Side-chain swaps in a nanobody against a gamma-butyrobetaine hydroxylase-like domain

The target is a gamma-butyrobetaine hydroxylase-like N-terminal domain-containing protein from Planctomycetia.

Target sequence: MDAPKSIEASRDDRELRITWNDGHQSAYGFKYLREQCQCAQCVDEITGELLLDPDSVPTDIQINDAKLVGNYALKIIWSNGHDTGLYTWIRLRELCHSSTGQQPPTGTDD

Starting nanobody, numbered sequentially along the chain: QVKLEESGGGLVQAGGSLRLSCAASGRTSSIDEVGWFRQTPGKERELVAAIEMSDGDSHYADSVKGRFTISRDNAKSTVYLQMNSLKPEDTAVYYCAALLRRPLALYWGPGTQVTVSS

Predicted structure:
């Protein structure tokens, strides 16, 4: 599974959109994406327990910043100050399959 | 929208050098970070080097430190990867990627082949 062809965030729709090299497109709501963070603050590294309280994630959360890090990852800095979340390309593709397994809408939904 | 085009790839003997260029067009003043990635068949694309367009701060994969240098020319909207002391293990398709942070977007070029013969 290759890196995405493009990633674009929409502040108005509160979602991250990915076009993949095979032409597949996916979309992730910001709150959902934040809730799927697997950093040590969100998930216990030893036990696998969810440490993140989903109710602590604002419904209007935004992406404030991002950085290319390590092999195959994007670090996202959220508007609520959470800044330890790494999202690999593999993880992002898995999240698409886990949530819908379908191509996202592209404006041709009629 | 940002469009990227890599150039400078080719065949080179081990120990040699190549300079890759990543030319950007479109909303180039909005680009915050540019990274070079590489991929061999059957493997995941890996980050090689990245540079902050505002201040030139850069970072490198351990496998290329001391051999590769990333640089930018903001007037030409171009980022370079100088690759010295090339090894057969550096053989890959090299891609540049541009990261925009407000709003978040990431764009890739189509890639350029680098082949290092022993």

All structures and binding effects described here are computed predictions, and none has been measured.

1. All told, the variant with E33H and G35Y in CDR1 and A105S in CDR3 is predicted to bind more strongly than the starting nanobody. Binder E33 forms a salt bridge with target K67 and a hydrogen bond to the backbone of target L68; H33 only rests against K67. However, where G35 hardly reaches L68, Y35 lies against it and bonds to its backbone, plausibly taking over that job with more buried surface. S105 gives up alanine's packing on target E8. The swaps share the credit, and all enter the baseline, the best design so far.

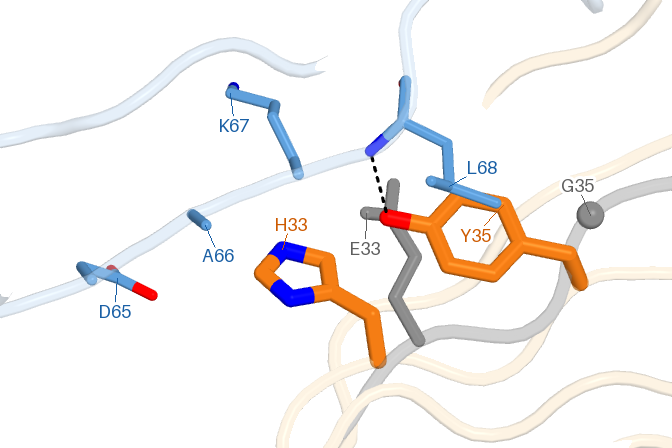
E33H and G35Y beside target D65 to L68, with old side chains gray, new ones orange and target residues blue. Here and below, any dashes link polar atoms that lie close in one sampled model; only those that persist from model to model count as bonds in the text.

2. The CDR3 pair L104I and S105R seems, in the model, to help binding. I104 keeps leucine's backbone hydrogen bond to target A9 and its packing on I63 and A66, trading contact with I7 for A9 and D65. S105 only grazes the target, whereas the long, positive R105 lies along target E8 and forms a salt bridge with it. That charge pairing is the likelier source of the gain, though it is not tested alone. Both swaps join the baseline.

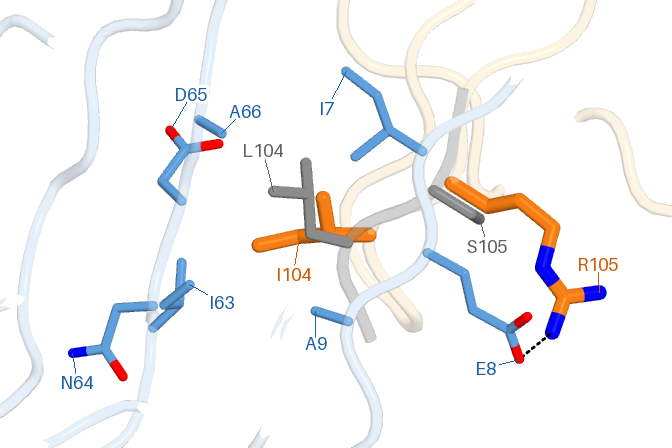
L104I and S105R with target I7 to A9 and I63 to A66.

3. With L99Q, R105D and L106I in CDR3, predicted binding goes down sharply. The model finds no reliable bound arrangement, so only the baseline contacts can guide an explanation. D105 would put a negative charge where arginine pairs with target E8. Q99 makes a side chain resting on target A66 and K67 more polar, and I106 adds branching beside a backbone bond to target I7. Charge repulsion is a natural suspect, but the baseline stays without the cause being settled.

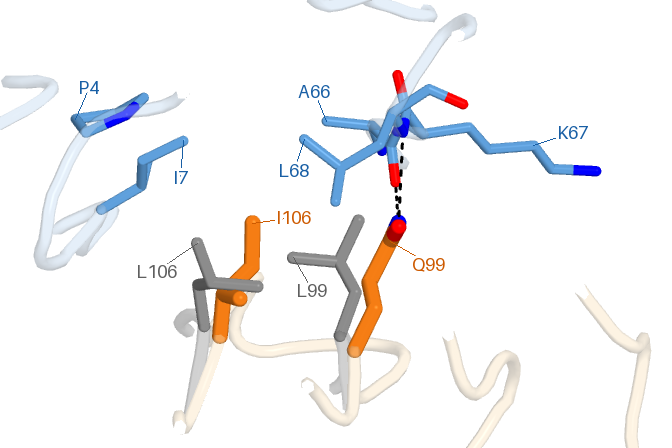
L106I and L99Q with target P4, I7 and A66 to L68.

4. If P103E and I104L are introduced in CDR3, the predicted verdict is severe impairment, and neither is kept. No trustworthy complex emerges. Leucine has already served at 104, against target I63 and A66, so suspicion leans toward P103E. The proline merely brushes target A9, but its ring may hold the loop in shape, and glutamate would add negative charge near an acidic stretch of the target.

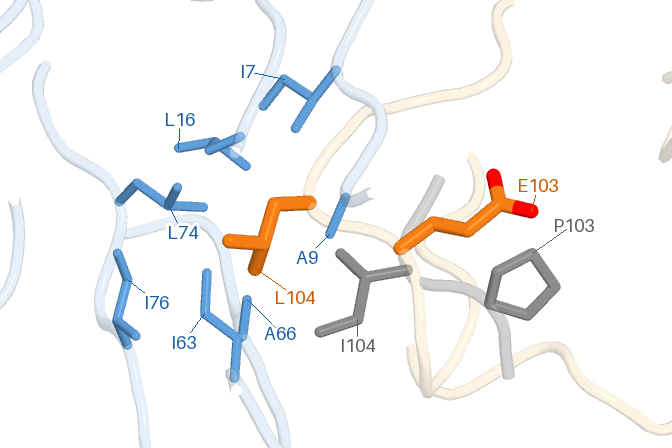
I104L and P103E laid onto the earlier design's pose, with target I7, A9, L16, I63, A66, L74 and I76.

5. Overall, the variant with Y35R in CDR1 and I104V in CDR3 is predicted to bind far more weakly. Its placement on the target is uncertain. Arginine would replace the ring on target L68 with a flexible, charged chain close to target K67. Valine is shorter than isoleucine and may underfill the space by target A9, I63 and A66. The baseline is unchanged.

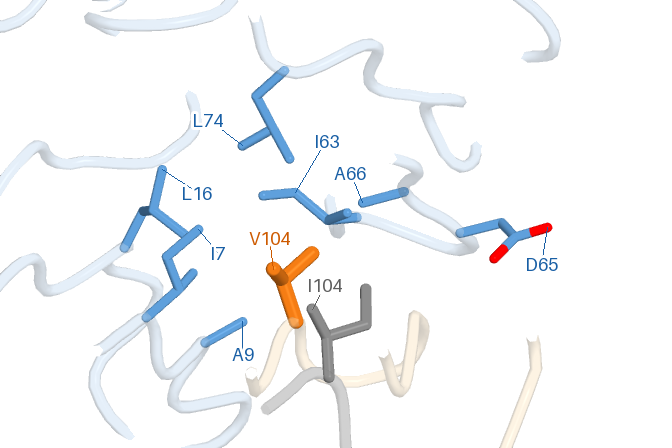
I104V laid onto the earlier design's pose, with target I7, A9, L16, I63, D65, A66 and L74.

6. Combining L99W, P103V and I104R in CDR3 appears to hurt predicted binding badly. With no dependable structure, the reasons are conjecture. Tryptophan may be too bulky where leucine meets target A66 and K67, valine removes proline's restraint on the loop, and arginine brings a charge to the largely nonpolar patch around target I63. None is carried forward.

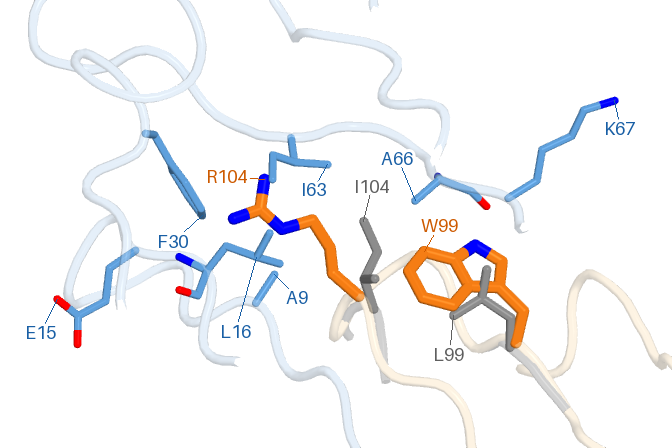
I104R and L99W laid onto the earlier design's pose, with target A9, E15, L16, F30, I63, A66 and K67.

7. When R101L and R105F are made in CDR3, computed binding falls steeply, and the model cannot settle on a complex. In the baseline, R101 donates a hydrogen bond to the backbone of target N64, and R105 pairs with target E8. Hydrophobic side chains can do neither, which suggests that nonpolar bulk is a poor substitute at these polar sites. Both arginines stay.

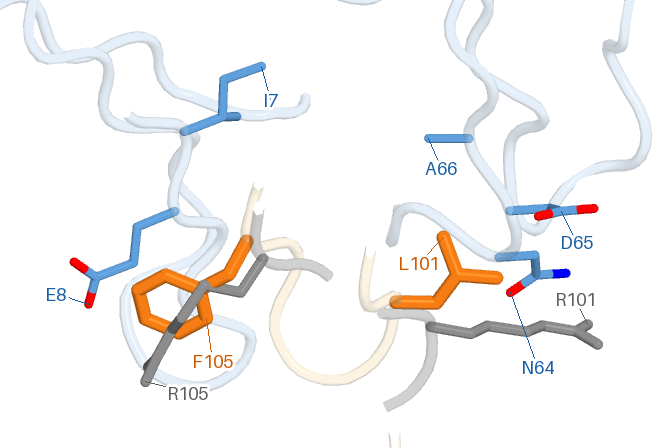
R101L and R105F with target I7, E8 and N64 to A66.

8. With D32E in CDR1 and L99P and R105Q in CDR3, the expected verdict is major impairment. No clear binding mode remains. E32 preserves a negative charge that already sits close to target D65. Proline could distort the start of CDR3 and lose leucine's packing on target A66 and K67, while neutral glutamine cannot form a salt bridge with target E8. The baseline holds.

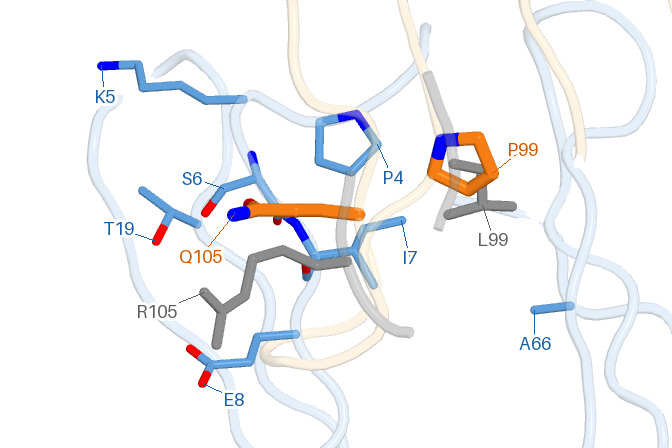
L99P and R105Q laid onto the earlier design's pose, with target P4 to E8, T19 and A66.

9. Taken together, Y35L in CDR1 with P103S and I104T in CDR3 gives much weaker predicted binding and is set aside. The model offers no credible docking. Leucine is hydrophobic but lacks the hydroxyl with which tyrosine can bond to the backbone of target L68. Serine may loosen the loop, and threonine puts a smaller, more polar group against target I63 and A66.

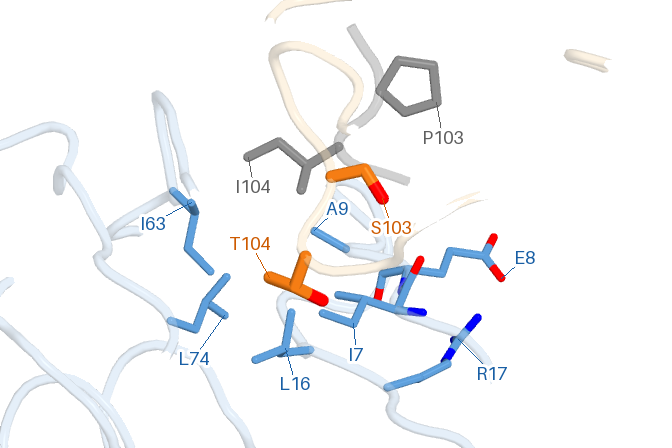
I104T and P103S laid onto the earlier design's pose, with target I7 to A9, L16, R17, I63 and L74.

10. The CDR3 swaps P103N and R105Y seem to hurt modelled binding severely, leaving the complex ill defined. Tyrosine could hydrogen-bond to target E8 but offers no countercharge. P103 has so little contact with the target that any cost of replacing it probably comes through loop shape. Neither swap is adopted.

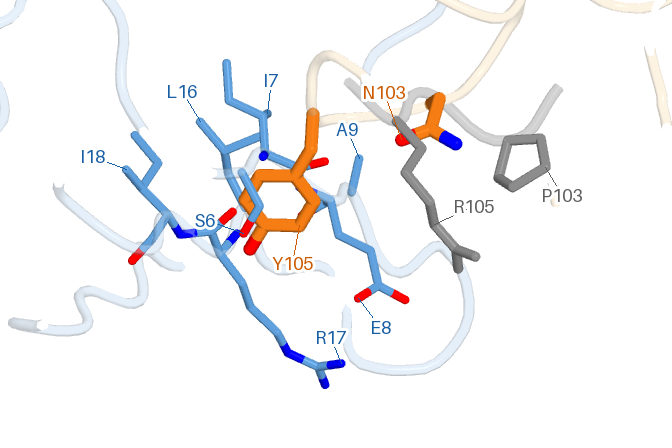
R105Y and P103N laid onto the earlier design's pose, with target S6 to A9 and L16 to I18.

11. Under Y35D in CDR1 and R101N in CDR3, predicted binding drops a long way. No reliable structure results. Aspartate is too short to cover target L68 as tyrosine does, and asparagine, although a hydrogen-bond donor, may not span the distance to the backbone of target N64. Polarity without reach seems insufficient, and the baseline stands.

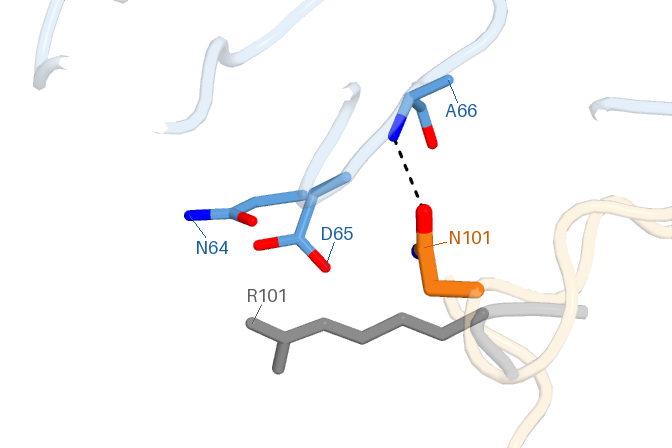
R101N with target N64 to A66.

12. If Y35G in CDR1 and R101S in CDR3 are introduced, the forecast is a large impairment, with no convincing complex. Glycine removes the side chain that covers target L68, and serine is probably too short to reach target N64. The starting nanobody also has G35, but there E33 bonds to the L68 backbone, so this reversion may leave a need unmet. The baseline keeps Y35 and R101.

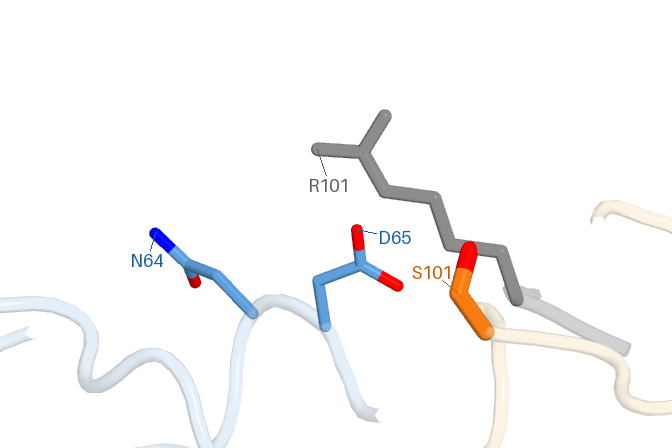
R101S laid onto the earlier design's pose, with target N64 and D65.

13. All told, the variant with L100N and I104L in CDR3 is predicted to bind more strongly. Neither leucine nor asparagine at 100 makes lasting contact with the target. L104 keeps the backbone bond to target A9 and the packing on A9, I63 and A66, but leaves D65. Elsewhere, binder R101 gains a salt bridge with target D65, and binder L99 extends to target L68. Binder D32 and E44 also no longer sit close to the like charges of target D2 and D65, D32 having neighboured D65 and E44 having neighboured D2. A small resettling of the interface may explain the gain, which cannot be assigned to either swap alone. This variant becomes the baseline.

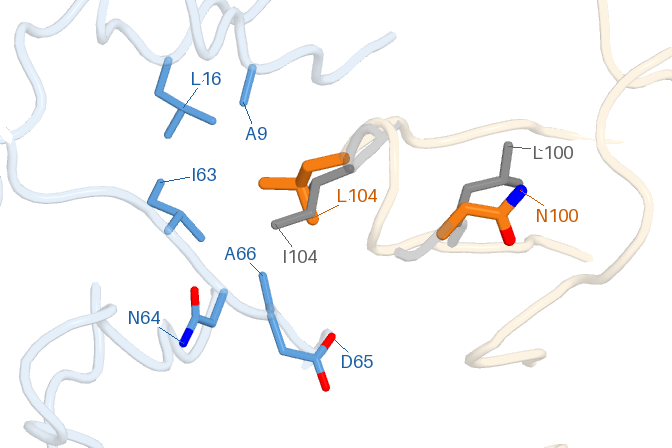
I104L and L100N with target A9, L16 and I63 to A66.

14. Pairing Y35G in CDR1 with R105S in CDR3 seems very harmful to predicted binding. The model loses any firm placement. The swaps remove the ring and hydrogen bond at target L68 and the salt bridge to target E8. Variant 1 binds in the model with S105 while Y35 is present, which hints that losing the tyrosine matters more. Neither swap is retained.

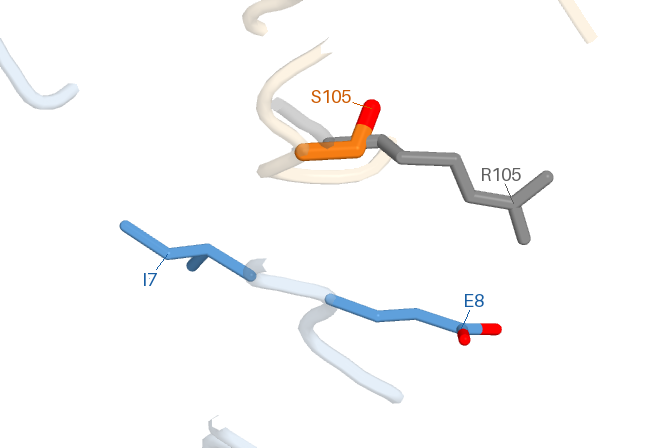
R105S laid onto the earlier design's pose, with target I7 and E8.

15. When Y35G in CDR1 and R101S in CDR3 are applied to the current baseline, computed binding goes down heavily. As in variant 12, no dependable complex forms. R101 now rests on target D65 and pairs with its charge, so serine forfeits a salt bridge just as glycine uncovers target L68. The swaps of variant 13 evidently do not compensate, and the baseline remains.

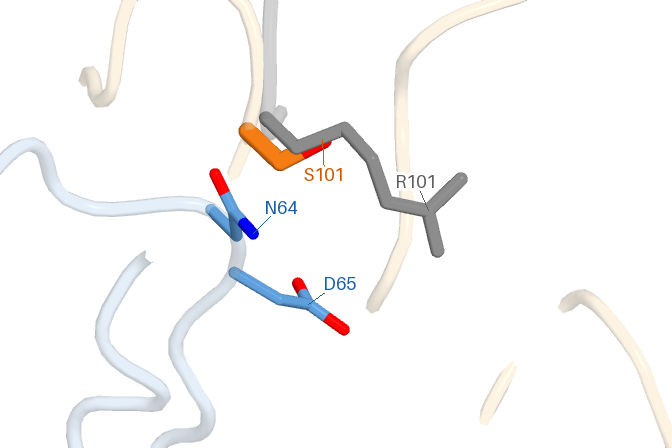
R101S with target N64 and D65.

16. With Y35L in CDR1 and L99A and R105S in CDR3, the predicted verdict is strong impairment, and the variant is dropped. Its bound position is unresolved. Binder Y35 and L99 both lie against target L68, with L99 also covering A66 and K67, so shrinking both probably thins the packing on this strand. The hydrogen bond from tyrosine and the salt bridge to target E8 would go as well.

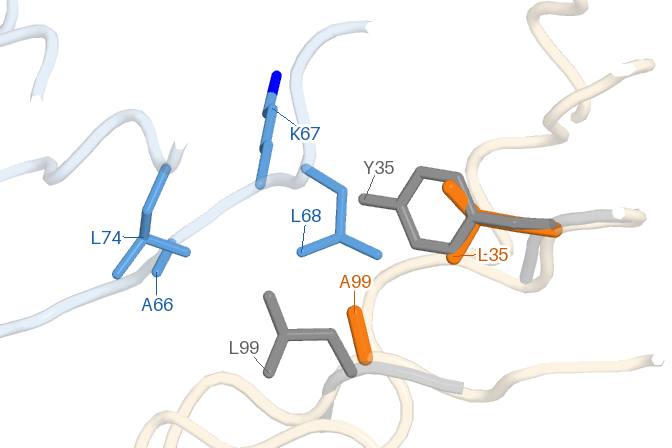
L99A and Y35L laid onto the earlier design's pose, with target A66 to L68 and L74.

17. On the whole, the variant with H33N and Y35M in CDR1 and R105N in CDR3 is predicted to bind far more weakly, without a credible structure. In the baseline, H33 hydrogen-bonds to target D65 and the backbone of A66 and rests on D65 and K67. Asparagine might mimic a bond but offers less surface. Methionine cannot donate tyrosine's hydrogen bond to target L68, and N105 has no charge to pair with target E8. The baseline is unchanged.

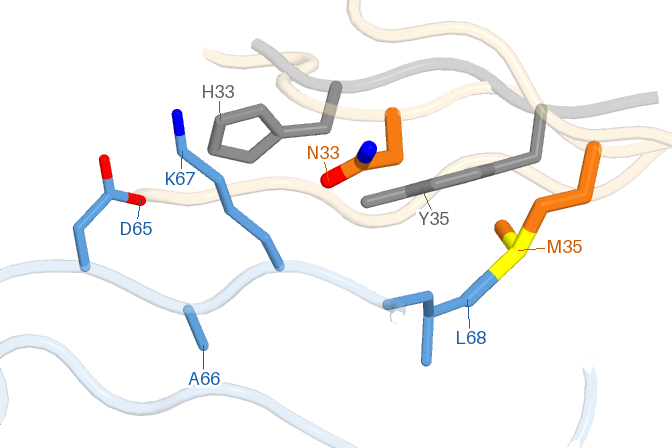
H33N and Y35M with target D65 to L68.

The best design is variant 13, which differs from the start by E33H, G35Y, L100N and A105R. It is predicted to bind much more strongly than the starting nanobody, and its interface is modelled with confidence.

Final sequence: QVKLEESGGGLVQAGGSLRLSCAASGRTSSIDHVYWFRQTPGKERELVAAIEMSDGDSHYADSVKGRFTISRDNAKSTVYLQMNSLKPEDTAVYYCAALNRRPLRLYWGPGTQVTVSS

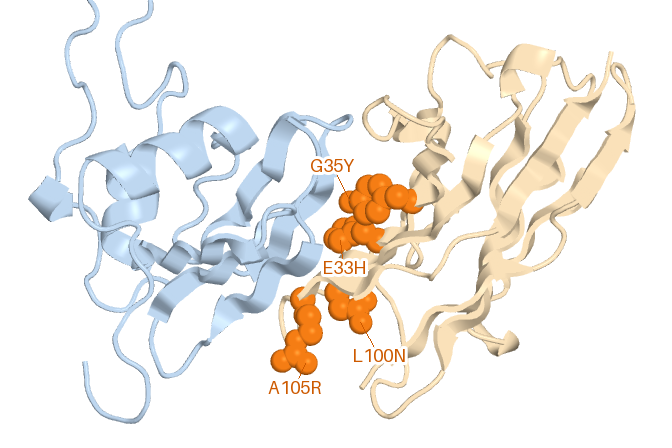
The whole final complex, with the target pale blue, the binder pale orange and side chains that differ from the start as orange spheres.

The predictions favor a binder that engages two strand segments of the target. Along target I7 to A9, binder L104 and L106 make backbone hydrogen bonds and supply aliphatic packing, while a long positive side chain at 105 meets E8. Either leucine or isoleucine can serve at 104, against target I63 and A66. Along target D65 to L68, the favored arrangement is arginine at 101 and histidine at 33 facing D65, glutamate at 52 pairing with K67, leucine at 99 for packing, and tyrosine at 35 to cover L68 and bond to its backbone. Framework residues F37, E44, R45, L47 and W108 extend the interface, chiefly over the target's N-terminus and its loop at G70 and N71.

The predictions disfavor variants that give up Y35, R101, L99 or P103, place a small or charged side chain at 104, or remove the positive charge facing target E8. Because every variant combines swaps, these cautions describe combinations more securely than single residues. The recurring preference is for nonpolar packing beside satisfied backbone hydrogen bonds, with opposite charges long enough to reach their partners.